The starting design is an 88-residue minibinder whose two helices, joined by a loop, lie against a ParB-like nuclease family protein from Burkholderia.

Target sequence: MNEARGTAALRLSRRIILLPPARLRPTEAFIEARVREVSLEIEAAGYWRHPVWVERTSGVIMDGHHRREFALRRGYARVPCLMLDYSQVVLESRRPELDLGPIDVILRGLTRSPYPAKTTRHRLRDDDTFDCRVSLVQLRDGPASDNVHGMPAATDQ

Starting binder: MEKQGKKLLKKQDKALDALDKLYDDNQKFVAEIREAQAKDGDPDSPLSKAGIKVLFNIAANQIAIHETGKAIGNNIDAIDEFLKELKK

The predicted pose of the binder on its target:
Amino acid sequence: MNEARGTAALRLSRRIILLPPARLRPTEAFIEARVREVSLEIEAAGYWRHPVWVERTSGVIMDGHHRREFALRRGYARVPCLMLDYSQVVLESRRPELDLGPIDVILRGLTRSPYPAKTTRHRLRDDDTFDCRVSLVQLRDGPASDNVHGMPAATDQ
Amino acid sequence: MEKQGKKLLKKQDKALDALDKLYDDNQKFVAEIREAQAKDGDPDSPLSKAGIKVLFNIAANQIAIHETGKAIGNNIDAIDEFLKELKK
């Protein structure tokens, strides 16, 4: 007799790994003023709180384009990435004239044809946030890593 | 009816396990593609372009695999509940 499976039967998990920011594939243009705001916020805190959301197969960015740009400009070797599948995410268009789906976003990243700024909004299906605490020292001085075990202990889903 | 329902549940559970393995195997191959593209360094090379096609197809497949697994899980739950009602 099998136990009840419910929505948990998919066995997908959320993982934060550290990736070089250059390996991420932008799907949307960034805004200069927003990069400056993010830069000040992260450096004042001394740690990275909001991971970049990345589609785990294609490497395209779902959320965090400004944080990636900050990392590129400041020479960080790695950024914390929350690796996601579109089954875990609700995708919305911020532009009423555009009807876009996950495949369209993936194609934009893979073909280096990003949308204009403020085109997409991504949210986690179960929770709108997923935070971490990764020191900037760890991100600046280490080699790139595709796997970061045990990062946020409080966000296991 | 109960014997056949339990047999079907085992088959559905095996299908979920196979989908999980395929999903994981696809991710392993994707990692190899991304490393090969990074080492190549030329996003316009024939190797990089071929890798993009595979990454796109696998990304689409992973979405479909997840949705199929979800549907199978729902069917397992529905069958389990039905079999419990039969035994009342």
């Amino acid at each position: 007799m099998n136990e009840a499976r419910g929505t948990a039967a998919l066995r997908l998990s959320r993982r934060i790994i550290l990736l070089p920011p250059a390996r991420l594939r932008p799907t949307e243009a960034f805004i200069e003023a927003r990069v400056r705001e993010v830069s000040l916020e992260i450096e004042a805190a001394g740690y990275w709180r909001h991971p970049v959301w990345v589609e785990r197969t294609s490497g395209v960015i779902m959320d965090g384009h400004h944080r990636r740009e900050f990392a590129l400009r400041r020479g960080y070797a790695r950024v914390p990435c929350l690796m996601l599948d579109y089954s875990q995410v609700v995708l919305e268009s911020r532009r009423p004239e555009l009807d876009l789906g996950p495949i369209d976003v993936i194609l934009r990243g893979l073909t280096r044809s990003p949308y204009p700024a403020k085109t997409t909004r991504h949210r986690l299906r179960d929770d709108d946030t997923f935070d971490c605490r990764v020191s900037l020292v760890q991100l600046r001085d280490g080699p790139a890593s595709d796997n970061v075990h045990g990062m946020p202990a409080a966000t296991d889903q | 009816m109960e014997k056949q329902g339990k047999k079907l549940l085992k088959k559905q559970d095996k299908a979920l396990d196979a989908l999980d393995k395929l999903y994981d195997d696809n991710q392993k191959f994707v990692a190899e593609i991304r490393e090969a593209q990074a080492k190549d360094g030329d996003p316009d090379s024939p190797l990089s372009k071929a890798g993009i096609k595979v990454l796109f197809n696998i990304a689409a497949n992973q979405i479909a695999i997840h949705e199929t697994g979800k549907a199978i899980g729902n069917n397992i739950d529905a069958i389990d509940e039905f079999l419990k009602e039969l035994k009342k």

On the binder's first helix, Tyr23 hydrogen-bonds to target Asp85, while Gln27, Val30 and Arg34 gather around target Thr57. The second helix lays Ile52, Leu55, Phe56 and Ala59 along a hydrophobic stretch of target helix formed by Ile103, Ile106, Leu107 and Leu110. From the loop, Asp44 makes a salt bridge with target Arg112. All structures and effects on binding here are computational predictions, not measurements. Each trial mutates the best design so far, called the template.

Trial 1 is p.Tyr23Asp/p.Val30Gln/p.Ala59Thr. Besides bonding to Asp85, Tyr23 rests against target Leu12 and Arg56; Val30 touches target Thr57, and Ala59 touches Thr57 and Ile106. Probably, this combination leaves the binder holding the target far less tightly. No reliable pose emerges. Losing the aromatic ring could be responsible, as could crowding Thr57 with larger, more polar side chains, but the effects cannot be separated.

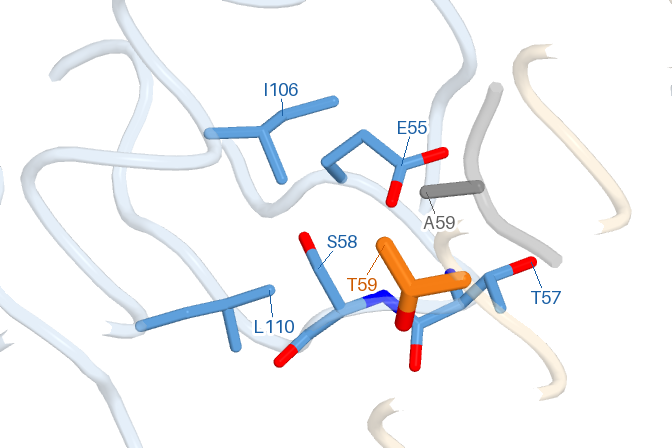
The p.Ala59Thr site, with the old side chain gray, the new one orange and target residues, including Thr57 and Ile106, blue. Each close-up shows one of several predicted models, with close polar atoms joined by dashes; only those that persist from model to model count as bonds in the text.

Trial 2, p.Ala59Leu, changes only that second-helix alanine beside target Thr57 and Ile106. It makes for a far worse predicted binder. The variant cannot be placed on the target with confidence. The likely reason is steric: where the helix comes this close, a methyl group fits and a leucine does not.

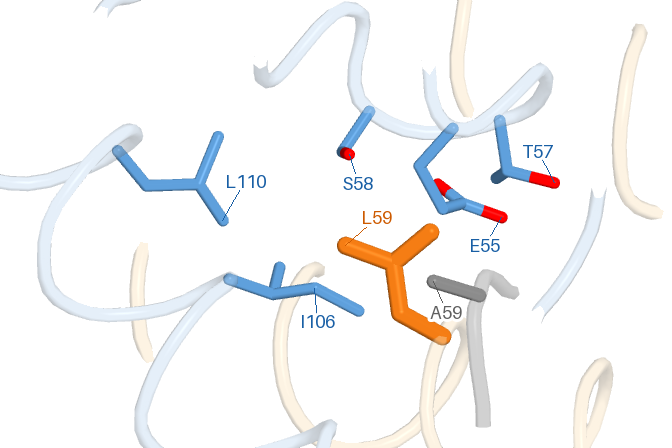
The p.Ala59Leu site among target Glu55, Thr57, Ser58, Ile106 and Leu110.

Trial 3 is p.Asp13Ser/p.Ala38Ile/p.Phe56Ile. Asp13 touches target Asn2 and pairs with Arg5, Ala38 grazes target Arg23, and Phe56 spans target Ile103, Leu107 and Leu110. In the prediction, this variant performs worse than the template. Ser13 and Ile38 make no lasting contact and Ile56 reaches only Leu110, although binder Glu67 now meets target Ser87. Poorer coverage of the hydrophobic patch is a plausible cause, but the lost salt bridge may contribute.

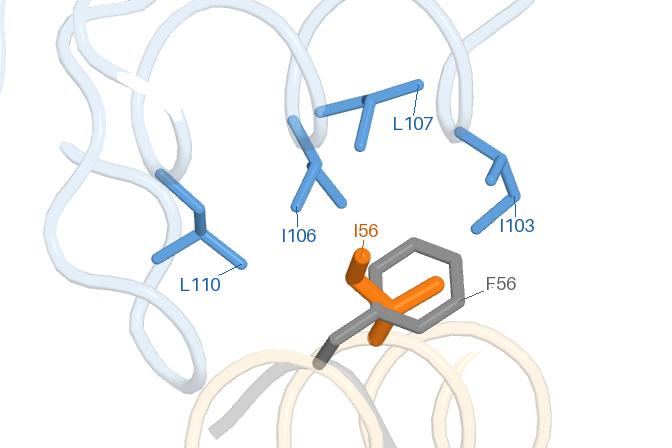
The p.Phe56Ile site opposite target Ile103, Ile106, Leu107 and Leu110.

Trial 4, p.Arg34Trp, replaces a first-helix arginine that hydrogen-bonds to the backbone of target Thr57. The variant is a keeper, predicted to bind far better, and becomes the template. Trp34 retains the backbone bond and also lies against target Leu19, Arg23 and Gly59, while binder Ile63 shifts from target Tyr86 to Ile103. The indole probably suits this site because it combines a hydrogen-bond donor with a broad, rigid surface to bury.

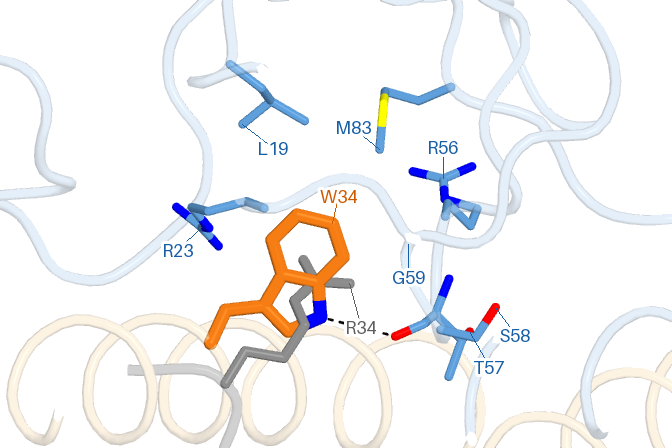
The p.Arg34Trp site with target Leu19, Arg23, Thr57, Gly59 and their neighbours.

Trial 5 is p.Ala31Leu/p.Leu55Ile/p.Lys70Met. Ala31 touches target Gly150, Leu55 leans on target Leu110, and Lys70 has no regular partner. With these mutations we expect looser binding. Leu31 has no stable contact, Ile55 meets target Ser58 as well as Leu110, and Met70 finds target Thr7. Binder Trp34 loses its contact with target Leu19, so a disturbed tryptophan site may be the cost, though no single mutation can be blamed.

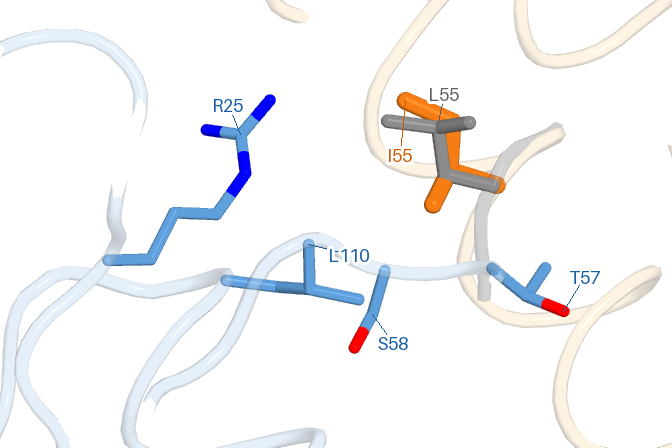
The p.Leu55Ile site with target Arg25, Thr57, Ser58 and Leu110.

Trial 6, p.Ile52Arg, changes a second-helix residue that sits against target Leu110. As modelled, the binder underperforms the template by a wide margin. It has no dependable bound pose. Arginine presumably spoils a hydrophobic contact while bringing positive charge near target Arg25 and Arg112.

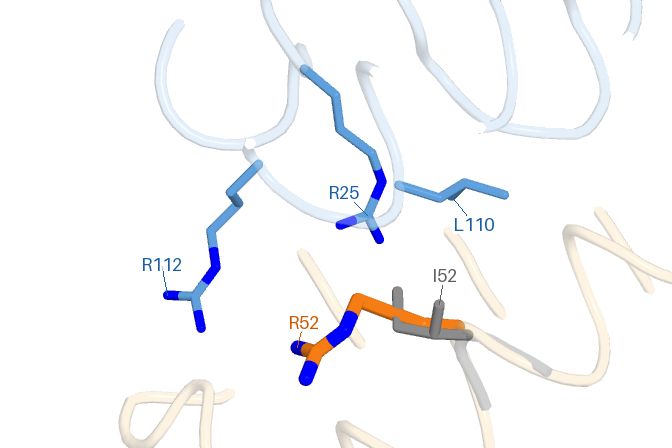
The p.Ile52Arg variant laid onto the template's pose, with target Arg25, Leu110 and Arg112.

Trial 7, p.His66Gly, removes a second-helix side chain that contacts target Leu10 and Ser87 in the template. Probably, it leaves the binder holding on about as tightly, and the template stays. Gly66 only brushes Ser87, and binder Lys70 comes near the like charge of target Arg125. Since even glycine can stand in for it, the histidine seems to contribute little on balance.

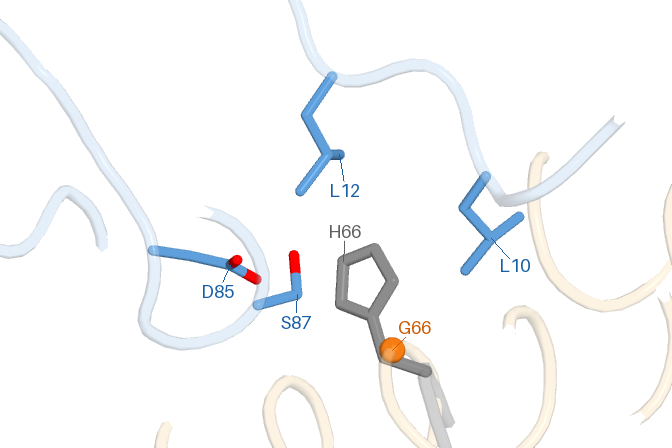
The p.His66Gly site with target Leu10, Leu12, Asp85 and Ser87.

Trial 8 is p.Asp20Gln/p.His66Ile/p.Ile76Met. Asp20, on the first helix, touches target Leu10; on the second, His66 touches Leu10 and Ser87, and Ile76 has no consistent contact. Together the mutations make for a better predicted binder, and all are carried into the new template. Gln20 lies along target Leu10 and Arg11 and hydrogen-bonds to the Arg11 backbone. Ile66 settles against target Leu12 and Asp85, and Met76 just reaches target Ala8. Nearby, binder Leu16 gains target Ala9, and Tyr23 adds contact with Leu10 and a hydrogen bond to target Arg56. The longer, neutral glutamine and the nonpolar isoleucine may jointly secure this target loop, but neither is tested alone.

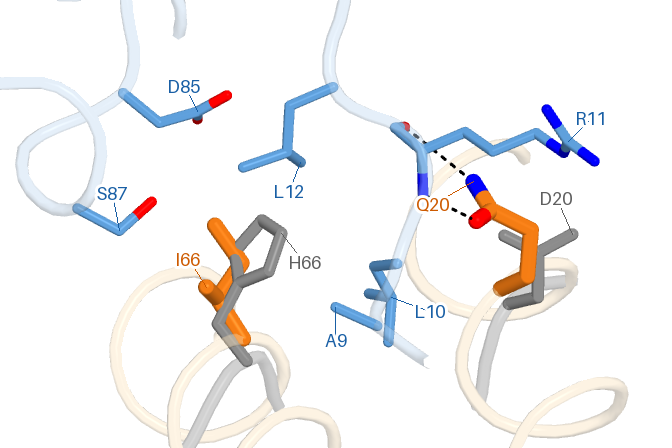
The p.His66Ile and p.Asp20Gln sites with target Ala9 to Leu12, Asp85 and Ser87.

Trial 9, p.Glu67Asp, shortens a second-helix side chain that skims target Ser87. The variant is computed to perform on par with the template and is not kept. Asp67 has no settled partner, which suggests the original contact is dispensable. Binder Leu55, whose contact with target Leu110 has lapsed in this template, regains it without evident benefit.

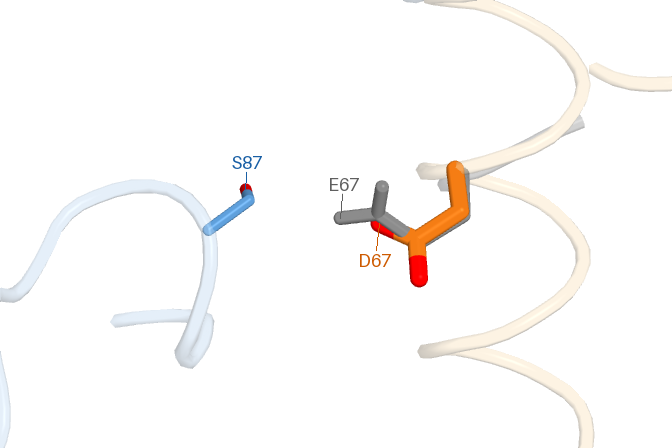
The p.Glu67Asp site beside target Ser87.

Trial 10, p.Asp44Tyr, replaces the loop aspartate paired with target Arg112. This one is dropped, as it is predicted to bind worse. Tyr44 rests on target Ala22 instead, and Leu55 again meets Leu110. Apparently that packing does not repay the loss of the salt bridge.

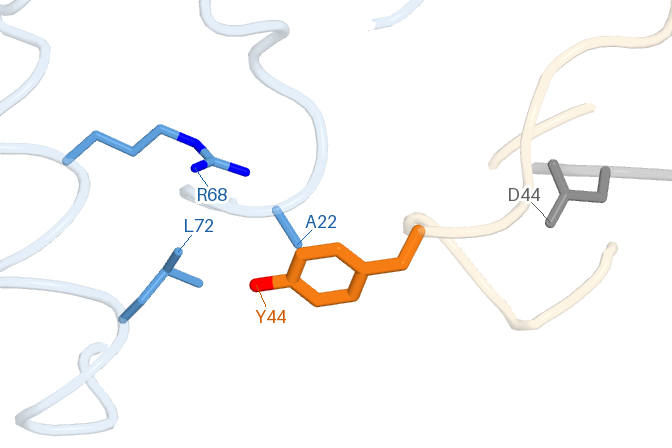
The p.Asp44Tyr site, with the template laid onto the new pose, near target Ala22, Arg68 and Leu72.

Trial 11, p.Pro43Glu, alters the adjacent loop residue, which makes only glancing contact with target Arg112. If we introduce it, we expect steady binding, so the template stands. Glu43 does form a salt bridge with Arg112. Perhaps an arginine already paired with Asp44 has little more to offer another carboxylate.

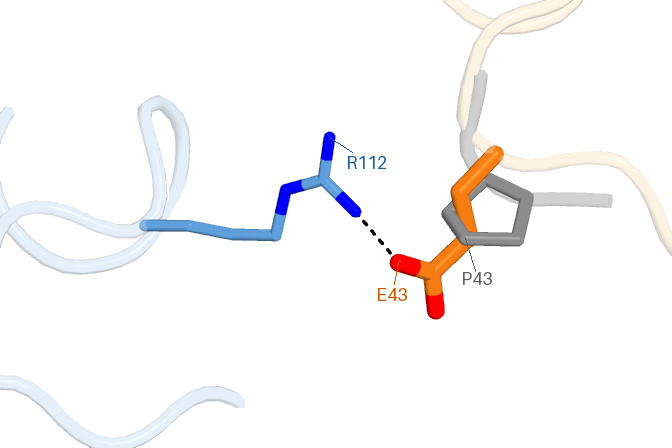
The p.Pro43Glu site beside target Arg112.

Trial 12 is p.Gln20Tyr/p.Tyr23Met/p.Ala38Gln. Gln20 contacts target Leu10 and bonds to the Arg11 backbone. Tyr23 sits against target Leu10, Leu12 and Asp85 and hydrogen-bonds to Arg56 and Asp85, while Ala38 lightly touches target Arg23. The modelled binder falls far short of the template. No trustworthy pose is found. Methionine cannot reproduce the tyrosine's hydrogen bonds, and a ring at position 20 may fit the target loop poorly. Both trials that replace Tyr23 fare very badly, though each carries other mutations.

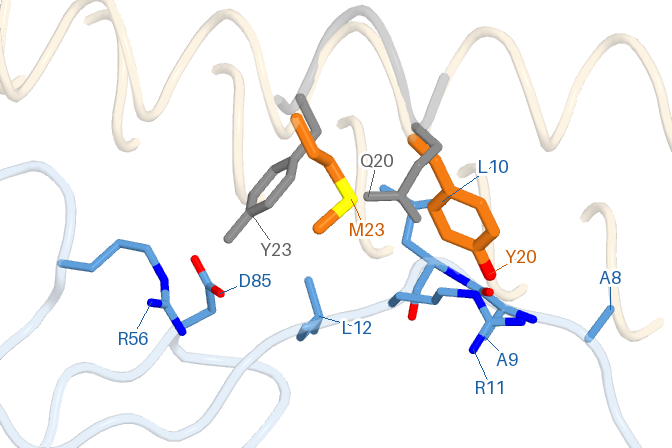
The p.Tyr23Met and p.Gln20Tyr sites, laid onto the template's pose, with target Ala8 to Leu12, Arg56 and Asp85.

Trial 13, p.Leu19Lys, changes a first-helix residue at the fringe of target Leu10. It probably leaves binding just as tight, and is not carried forward. Lys19 grazes Leu10 as the leucine does, and the binder's Leu55 returns to Leu110. The position seems exposed enough for a charge to remain in solvent.

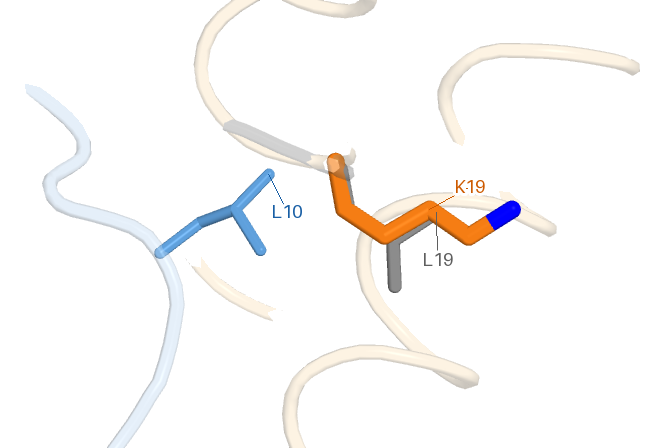
The binder's p.Leu19Lys site beside target Leu10.

Trial 14, p.Ile52Val, trims the side chain lying on target Leu110. In the prediction it makes for an essentially unchanged binder, and isoleucine stays. Val52 still contacts Leu110, joined by Leu55, while binder Leu16 loses target Ala9. Set beside the arginine variant, this suggests that nonpolar character matters more here than exact size.

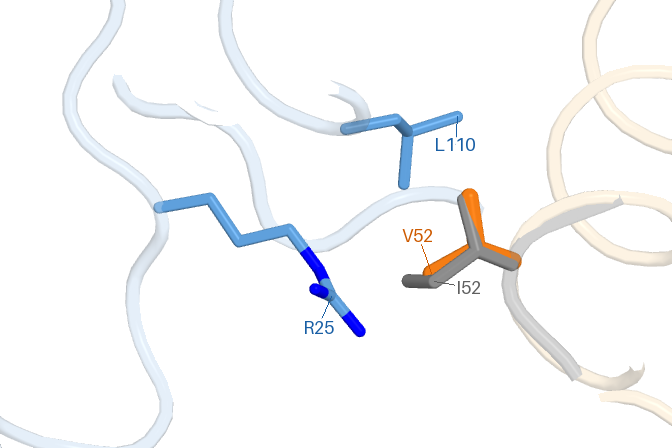
The p.Ile52Val site with target Arg25 and Leu110.

Trial 15, p.Ala38Tyr, enlarges the first-helix alanine that just reaches target Arg23. The variant is predicted to perform level with the template and is not adopted. Tyr38 lies against target Pro20 and Arg23, and binder Trp34, Pro43 and Leu55 pick up target Ser58, Arg112 and Leu110, respectively. The contacts do not explain why this extra packing brings no gain.

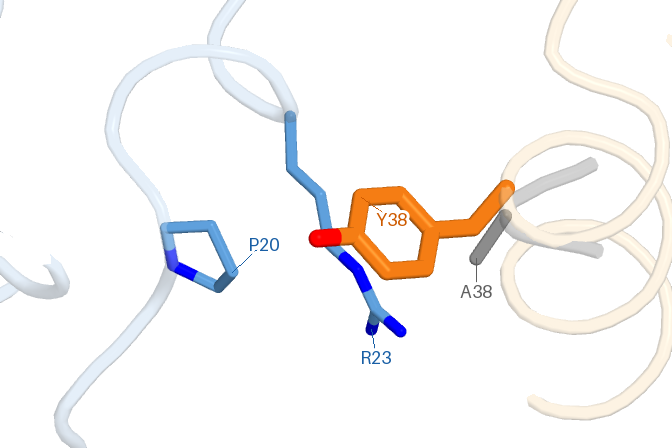
The p.Ala38Tyr site with target Pro20 and Arg23.

The best design of the series is therefore the template from trial 8, which differs from the start by p.Asp20Gln/p.Arg34Trp/p.His66Ile/p.Ile76Met. It is predicted to bind far better than the starting design, with a confidently modelled interface.

Final binder: MEKQGKKLLKKQDKALDALQKLYDDNQKFVAEIWEAQAKDGDPDSPLSKAGIKVLFNIAANQIAIIETGKAIGNNMDAIDEFLKELKK

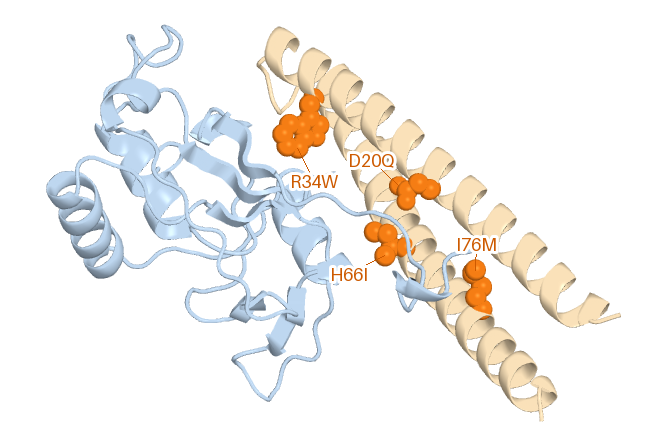
The whole final complex, with the target pale blue, the binder pale orange and side chains that differ from the start as orange spheres.

Against this target, the predictions favor a first helix that combines packing with hydrogen bonding. The clearest case is tryptophan at binder position 34, covering target Leu19 and Gly59 while bonding to the Thr57 backbone. Binder Gln27, Val30 and Ile58 also surround that threonine. Tyr23 bridges target Leu10, Leu12, Arg56 and Asp85, flanked by a hydrogen-bonding Gln20 and a nonpolar Ile66, although support for these three comes only from combined mutations.

Along the target's hydrophobic helix, the predictions favor isoleucine or valine at binder position 52, a small alanine at 59 and probably a broad aromatic ring at 56, with an acidic residue at loop position 44 to meet target Arg112. Binder positions 19, 38, 43 and 67 tolerate the single substitutions tried without gaining from them. The changes to avoid are bulk at 59, positive charge at 52, loss of the salt bridge at 44 and, most likely, anything that removes Tyr23 or unseats Trp34.